Scientist: The target is a pyridoxamine 5'-phosphate oxidase family protein from a Peptococcaceae bacterium, with this sequence: MEKAQAIATAEEILQRVSTLVLATIGENGFPNARTMRKHAMNKSLETIYFTTETGSRKTKELTNNNKVCVHYYETGEKGHMCIFLEGEALVTRDKSVREKLWTETSLRRYPQGVDDPNYTVIIVKPQKLRLAMGKDSFEFSL

The binder is a 113-residue nanobody that starts as: QVQLQESGGGLVQPGGSLRLSCAASGTLADLILLGWYRQAPGKERELVASIDSSGRTNYAESVEGRFTISRDNVKNTLYLQMNSLKPEDTAMYYCRDFLGISWGQGTQVTVSS

Modelled complex:
């Protein structure tokens, strides 16, 4: 599988899934993982955005060690395909970033609007793509 | 695209201080997330400090309380003040726009007696 084809495949699956897994490094050295809603602007592997709660465990973990893995998958007639994005993440409450990600449905999670004190953004910069399908595995630097 | 150039590295004794500078060729204020990274020989680059456009900062545990990141949008310069330097701080230091795609040449910091 060529790199451009693997990226296109991973981006197509990204646009179809509703949730992603975000894995972080915990204080005790164990990995922590949780499901995250896929924000609609996440269409490219260049940058992945998440919205989350201010002061959550995951945001504290990212302050200590910003290495992450983003995982998502799709199961269909062609079988089970797993995508893994290794990279770095930063946590921010920058207003321009909050405004960029704000949508009509954001009020359900952030009832005080774009300035809701609980509204925090995680920005992920992927550095490696791994695509696994059955016994086959492909790995690319991004 | 804004180009960033590091300077201010050098040789210093343990316990000493250095201030690194990062000069921008464009408008630094337009960059949302900026960081200082370091890379010791044989290791991967690591983020040591970051600052967003509102001035909020974050630090790696290994440097917290000793290093201070700051930005001066008038002088178009990002700084890293490094105090209480240790031999393990020896590395090539880089400044970077987090969302950017290129790395500069870096500036060498060497901490030894």
């Amino acid at each position: 599988m060529e790199k451009a084809q693997a990226i296109a495949t991973a981006e197509e699956i990204l646009q179809r899934v509703s949730t992603l897994v975000l894995a972080t490094i915990g204080e005790n050295g164990f990995p922590n993982a949780r499901t995250m809603r896929k924000h609609a602007m996440n269409k490219s592997l260049e940058t992945i955005y998440f919205t989350t709660e201010t002061g959550s465990r995951k945001t504290k973990e990212l302050t200590n060690n910003n290495k992450v893995c983003v995982h998502y998958y799709e199961t269909g007639e062609k079988g089970h395909m797993c995508i893994f994005l290794e990279g770095e993440a930063l946590v921010t409450r920058d207003k321009s970033v909050r405004e960029k990600l704000w949508t009509e449905t954001s009020l359900r999670r952030y009832p005080q609007g774009v300035d809701d004190p609980n509204y925090t953004v995680i920005i992920v910069k992927p550095q490696k793509l791994r695509l696994a399908m059955g016994k086959d595995s492909f790995e690319f630097s991004l | 695209q804004v180009q960033l150039q590091e300077s201010g590295g050098g040789l210093v004794q343990p316990g000493g201080s250095l201030r690194l500078s990062c000069a921008a060729s464009g408008t630094l204020a337009d960059l949302i997330l900026l960081g200082w990274y370091r890379q010791a020989p044989g290791k991967e680059r690591e983020l040591v400090a970051s600052i967003d456009s509102s001035g909020r900062t974050n630090y790696a545990e290994s440097v917290e309380g000793r290093f201070t990141i700051s930005r001066d949008n008038v002088k178009n310069t990002l700084y890293l003040q490094m105090n209480s330097l240790k031999p393990e701080d020896t590395a090539m230091y880089y400044c970077r726009d987090f969302l950017g795609i290129s790395w500069g040449q870096g500036t060498q910091v060497t901490v030894s007696s």

Where does it sit?

Colleague: It lies against the target strand from E88 to T92, reaching I123 and K125 on another strand, the loop residue D94, and helical residues including T63 and V97. Both chains are numbered sequentially, with no antibody scheme. All the structures and binding effects here come from computation rather than measurement.

Scientist: What does G100A in CDR3 do?

Colleague: It is a large predicted loss. Binder G100 only grazes target K125, yet with alanine the nanobody cannot be placed reliably. The added methyl may disturb the loop, but the contacts don't explain the result.

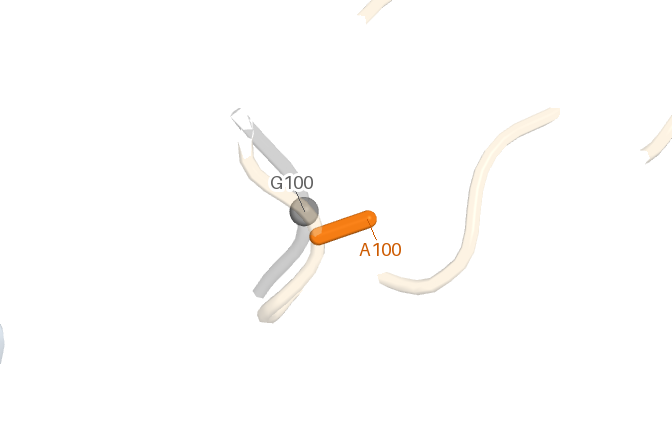
G100A is shown with the old residue gray and the new one orange; target residues, blue in other close-ups, are too distant to appear. Throughout, dashed lines are the polar contacts of just the one model drawn; the description keeps to bonds found in a majority of the models.

Scientist: And R56Y, in CDR2?

Colleague: The modelled interaction gets much stronger, and this mutant becomes the baseline, the design that edits are added to and compared with. Arginine hardly reaches target R93, whereas tyrosine lies against V91, T92 and R93. The ring probably covers this stretch better while removing a positive charge near another. Binder D52 also gains hydrogen bonds to the target backbone at R93 and D94, and binder E44 a salt bridge with target K67.

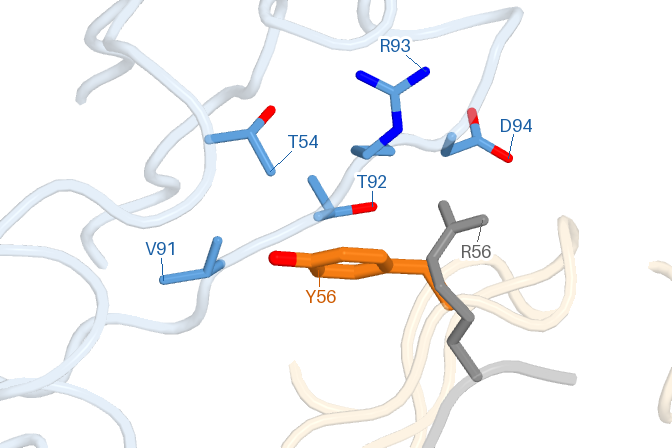
R56Y is shown with target T54, V91, T92, R93 and D94.

Scientist: How does I32A/Y56W/N58L fare, across CDR1 and CDR2?

Colleague: It underperforms badly in silico. Binder I32 rests on target D94 and V97, while alanine only brushes D94. Tryptophan keeps the tyrosine's partners and adds target T120, but leucine at 58 loses a hydrogen bond to the backbone of target V91. Binder R45 and S50 lose contacts too. Lost packing and bonding could both matter, and no edit can be singled out.

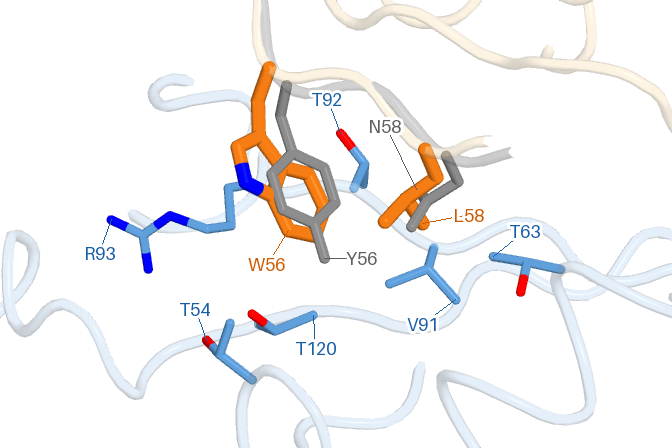
Y56W and N58L are shown with target residues including T63, V91, R93 and T120.

Scientist: What about I32P/S54D, in the same loops?

Colleague: That pair is computed to be unfavorable. Proline gives up target V97 and most of the contact with D94. The new aspartate gains a hydrogen bond to the backbone of target K95 and a salt bridge with R98, but sits near the like-charged D94. Binder E44 also loses its salt bridge. The new bonds apparently fail to cover these costs.

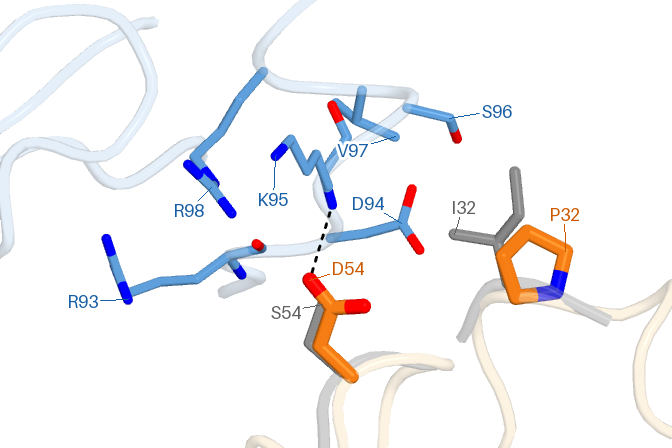
I32P and S54D appear beside the target stretch from R93 to R98.

Scientist: What happens with F98V in CDR3?

Colleague: The modelled interaction gets far weaker. The phenylalanine ring spans target E88, A89, L90, I123 and K125, and with valine no dependable binding arrangement emerges. A short, branched side chain probably cannot bridge the two strands.

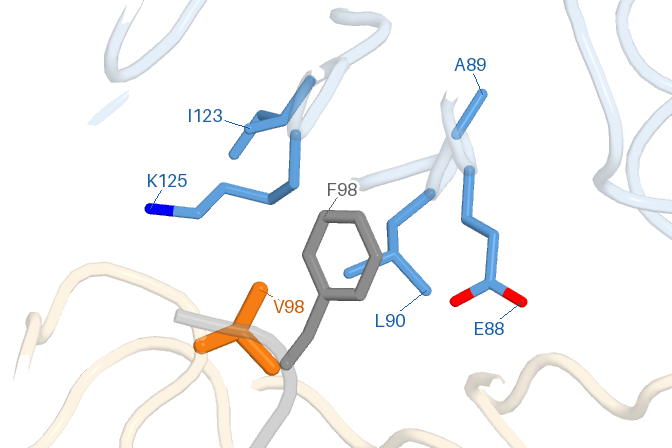
F98V is shown with target E88, A89, L90, I123 and K125.

Scientist: And Y56P?

Colleague: The predicted loss is large. Proline keeps none of the tyrosine's hold on target V91, T92 and R93. Binder E44, L47 and D52 each lose an interaction as well, suggesting that removing the ring or constraining the backbone unsettles the wider interface.

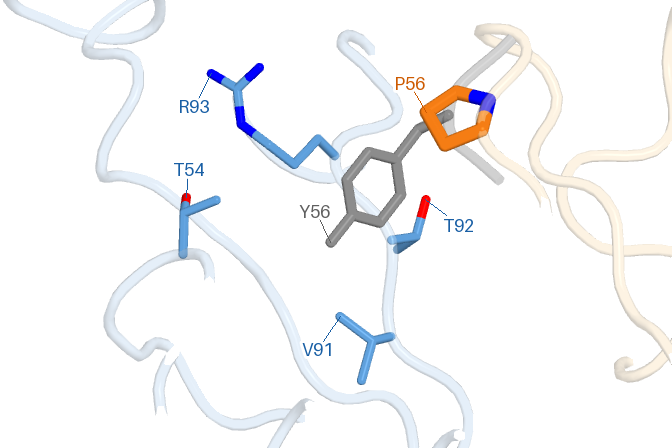
Y56P appears with target T54, V91, T92 and R93.

Scientist: How about S53R/L99F, in CDR2 and CDR3?

Colleague: It outperforms the baseline in silico, and both edits are carried forward. Serine hydrogen-bonds to target D94, while arginine forms a salt bridge there and a hydrogen bond to S96. Leucine only skims target I123 and K125, while phenylalanine settles against both. Charge pairing and added nonpolar contact are each plausible reasons, but their shares are unknown.

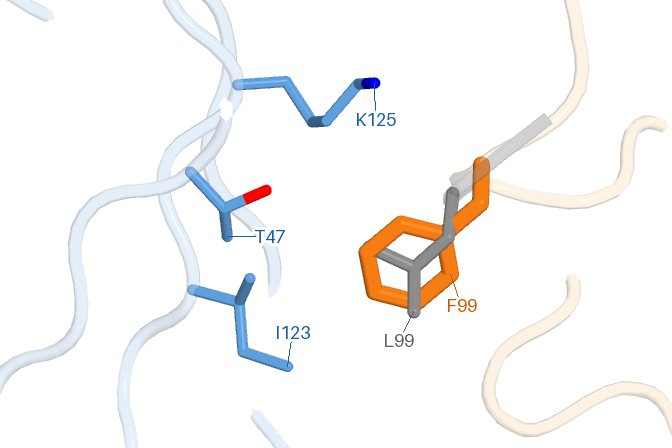
L99F is shown with target T47, I123 and K125.

Scientist: What does I32L/S54D/G100S give?

Colleague: A predicted gain, so all three join the baseline. In the preceding design, binder I32 contacts only target D94, and leucine reaches V97 too. Aspartate again bonds to the backbone of target K95 despite the nearby negative charge, and binder D52 and R53 fit more closely against target T92 and D94. Since S54D also appears in a losing mutant, the choice at 32 may matter, though the backgrounds differ. Serine at 100 makes no lasting contact, but shows that glycine is not essential in this setting.

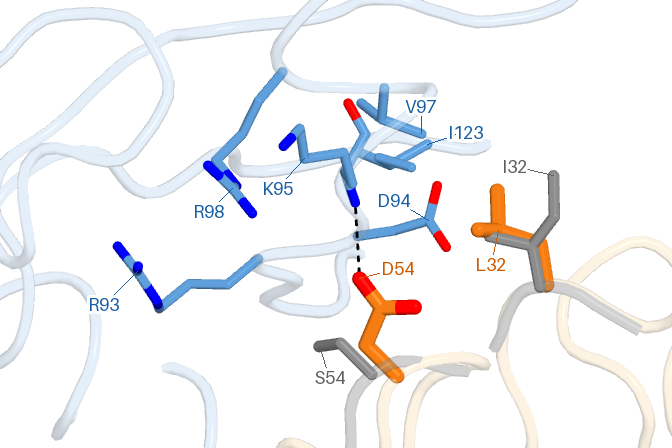
I32L and S54D are shown with target residues including D94, K95, V97 and R98.

Scientist: What comes of R53L/Y59I, both in CDR2?

Colleague: The modelled interaction gets weaker. Leucine cannot reproduce arginine's salt bridge to target D94 or its hydrogen bond to S96. Binder position 59 loses its backbone hydrogen bond to target T63, and binder L33 slips off target T92. The lost polar bonds likely outweigh new contacts made by binder D54 and N58.

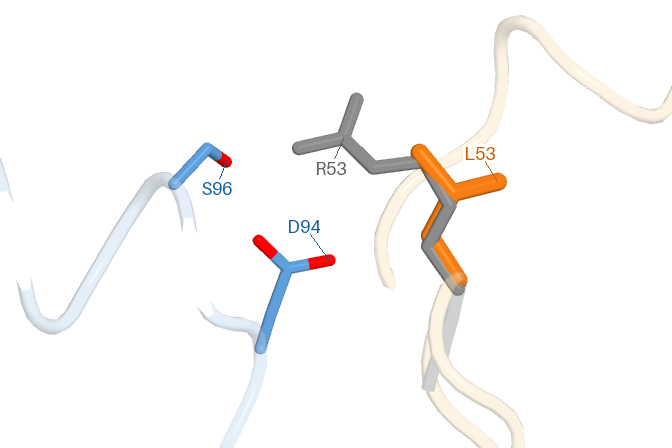
R53L appears beside target D94 and S96.

Scientist: And D54S/T57A, in that same loop?

Colleague: It is computed to be about neutral, so the baseline stays. Serine drops the bond to the backbone of target K95 but also removes the negative charge near target D94, and these effects may cancel. Neither threonine nor alanine at 57 engages the target consistently.

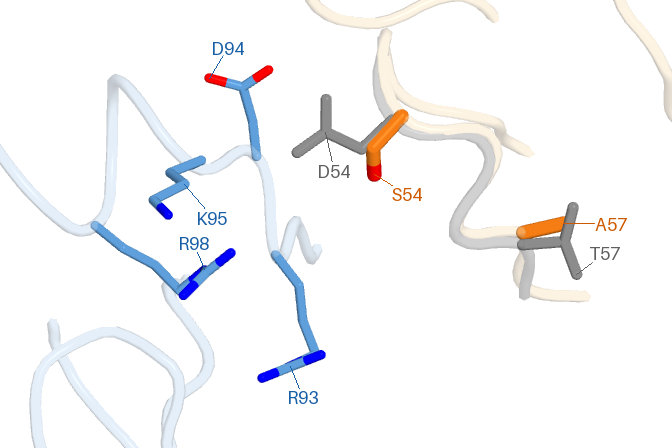
D54S and T57A are shown with target R93, D94, K95 and R98.

Scientist: What if the edits are D54S/G55R/T57A?

Colleague: The prediction is again essentially unchanged, and they are not kept. Position 54 makes the same trade, and the arginine at 55, like the glycine before it, finds no regular partner on the target. An added charge seems to offer little without one.

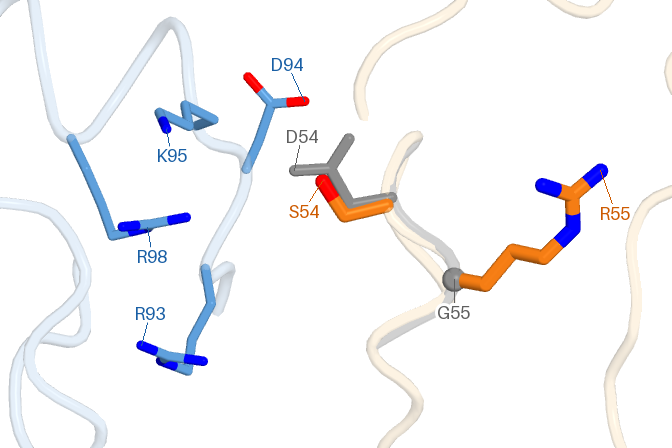
D54S and G55R are shown with target R93, D94, K95 and R98.

Scientist: How does I101T in CDR3 compare?

Colleague: It roughly ties the baseline in silico and is left out. Neither side chain keeps contact with the target, which may be why a smaller, more polar residue is tolerated.

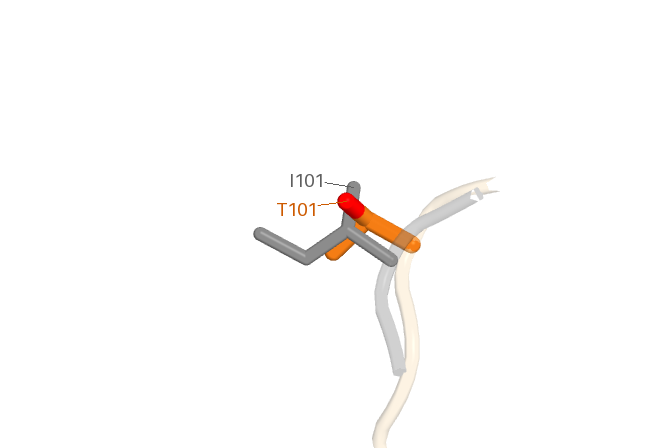
I101T is shown with no target residue near enough to draw.

Scientist: What about Y56W/F98Y?

Colleague: It is computed to be strongly unfavorable. Tryptophan still covers target V91, T92 and R93. Tyrosine at 98 gains hydrogen bonds to the target backbone from I123 to K125, but leaves E88 and A89, and binder S50, R53 and N58 lose packing. The hydroxyl may shift the ring and the interface with it, although the bulkier tryptophan could also be responsible.

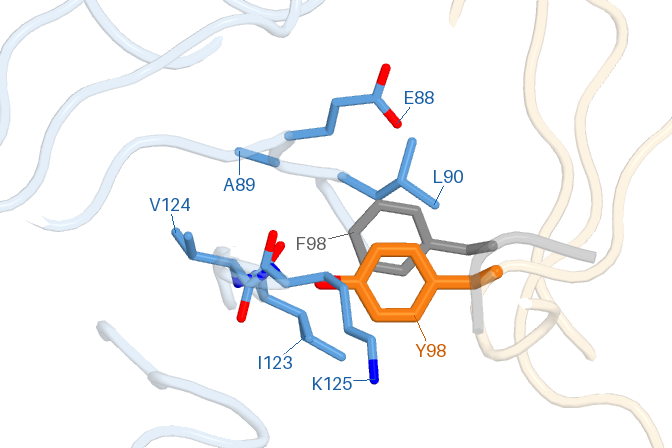
F98Y appears with target E88 to L90 and I123 to K125.

Scientist: And L33T/R53S/N58Y, across CDR1 and CDR2?

Colleague: That mutant underperforms by a wide margin in silico. In the baseline, binder L33 nestles against target L90, T92 and I123, binder R53 pairs with target D94, and binder N58 meets target T63. The mutant has no trustworthy placement, so its contacts can't be read. Losing both a hydrophobic side chain and a salt bridge is one possible cause.

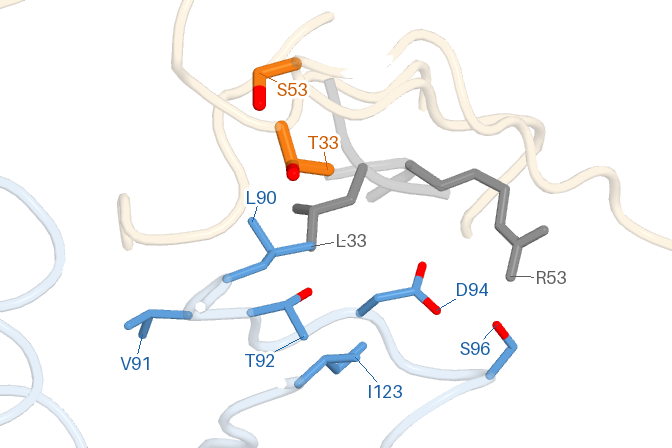
L33T and R53S are shown with target residues including L90, T92, D94 and S96.

Scientist: What does L32Y/F98L do?

Colleague: It brings a large predicted loss. Tyrosine at 32 keeps target V97 but trades D94 for I123, and binder R53 also loses packing against target D94. Leucine at 98 retains most of the ring's partners but misses target A89. Hydrophobicity alone may not replace a flat ring, though either edit could be at fault.

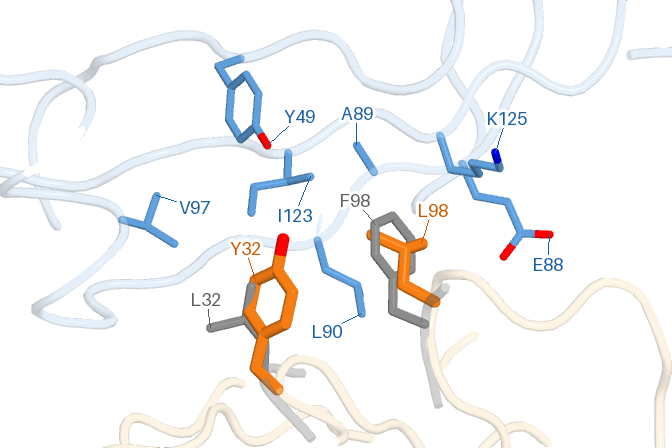
L32Y and F98L are shown with target residues including A89, L90, V97 and I123.

Scientist: How does N58V fare on its own?

Colleague: The modelled interaction stays about level, and the baseline keeps asparagine. Valine leans on target T63 just as asparagine does, and binder D54 gains contact with target D94. The amide therefore seems dispensable in this design.

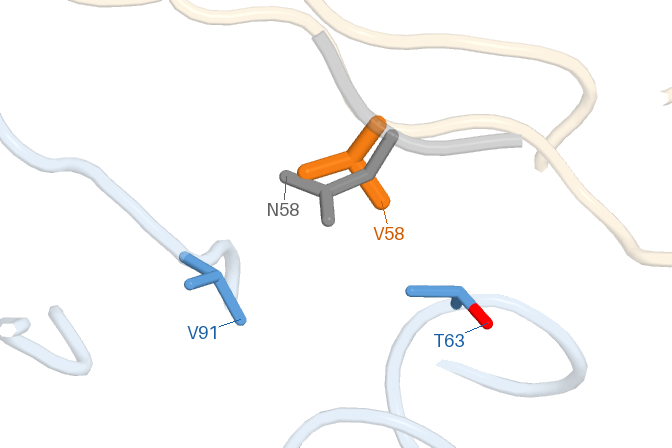
N58V appears beside target T63 and V91.

Scientist: And L33Y/F98Y?

Colleague: The pair is computed to be highly unfavorable. Tyrosine at 33 keeps target L90 but loses T92 and I123. Tyrosine at 98 bonds to the target backbone at E88 and K125 while giving up A89 and I123. Binder L47 and S50 come off target L90, and binder F99 off target I123. The larger, more polar side chains probably fit this nonpolar patch poorly.

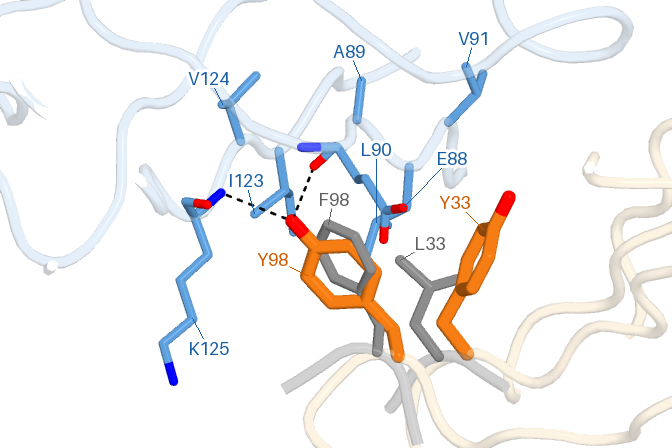
L33Y and F98Y are shown with target E88 to V91 and I123 to K125.

Scientist: What happens with L33A?

Colleague: The modelled interaction becomes much weaker. Alanine reaches target L90 but not T92 or I123. Binder E44 loses its salt bridge and binder L47 loses packing, and new contacts from binder L32, Y37 and N58 do not appear to compensate. This single edit suggests that leucine's fit matters, consistent with the threonine and tyrosine mutants.

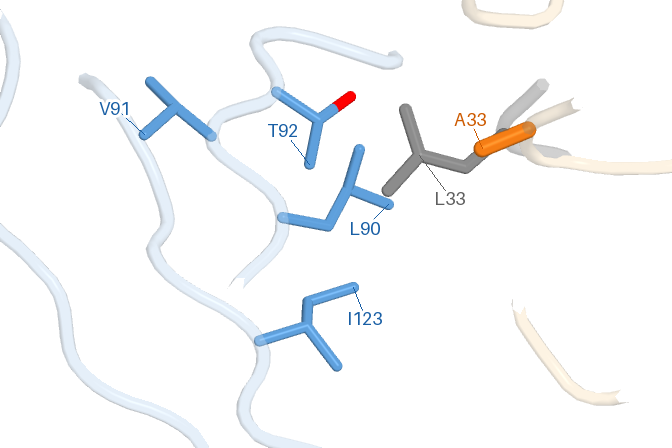
L33A is shown with target L90, V91, T92 and I123.

Scientist: Which design is best overall?

Colleague: The one carrying I32L/S53R/S54D/R56Y/L99F/G100S. It far outperforms the start in silico and has a confidently predicted interface. Its sequence is: QVQLQESGGGLVQPGGSLRLSCAASGTLADLLLLGWYRQAPGKERELVASIDRDGYTNYAESVEGRFTISRDNVKNTLYLQMNSLKPEDTAMYYCRDFFSISWGQGTQVTVSS

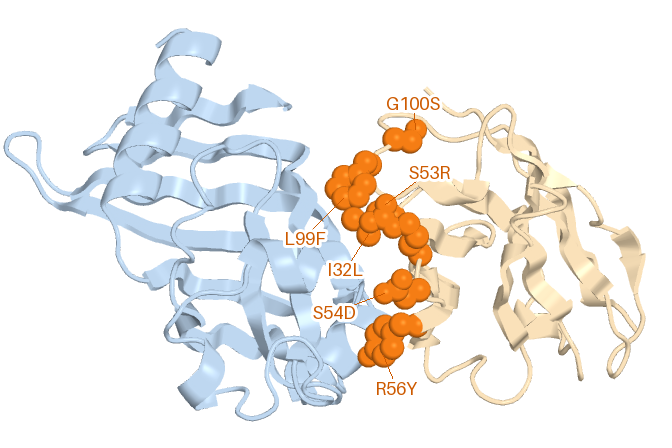
The whole final complex is shown with the target pale blue, the binder pale orange and the side chains that differ from the start as orange spheres.

Scientist: So what does this target want from a binder?

Colleague: The predictions favor well-fitted nonpolar cover around target L90 and I123, from leucine at binder position 33 and phenylalanine at 98, together with tyrosine at 56 along target V91 to R93. Single edits support all three. With less certainty, because the edits come in groups, they favor arginine at 53 facing target D94, leucine at 32 reaching target V97, and phenylalanine at 99 beside target I123 and K125. Binder positions 54, 55, 57 and 101 look more permissive, and 58 accepts valine.

They disfavor shrinking binder 33 or 98 and putting proline at 56. Tyrosine at 33 or 98, tryptophan at 56, and alanine, proline or tyrosine at 32 occur only in losing combinations and deserve caution. On this surface, extra hydrogen bonds are not expected to make up for disturbed packing.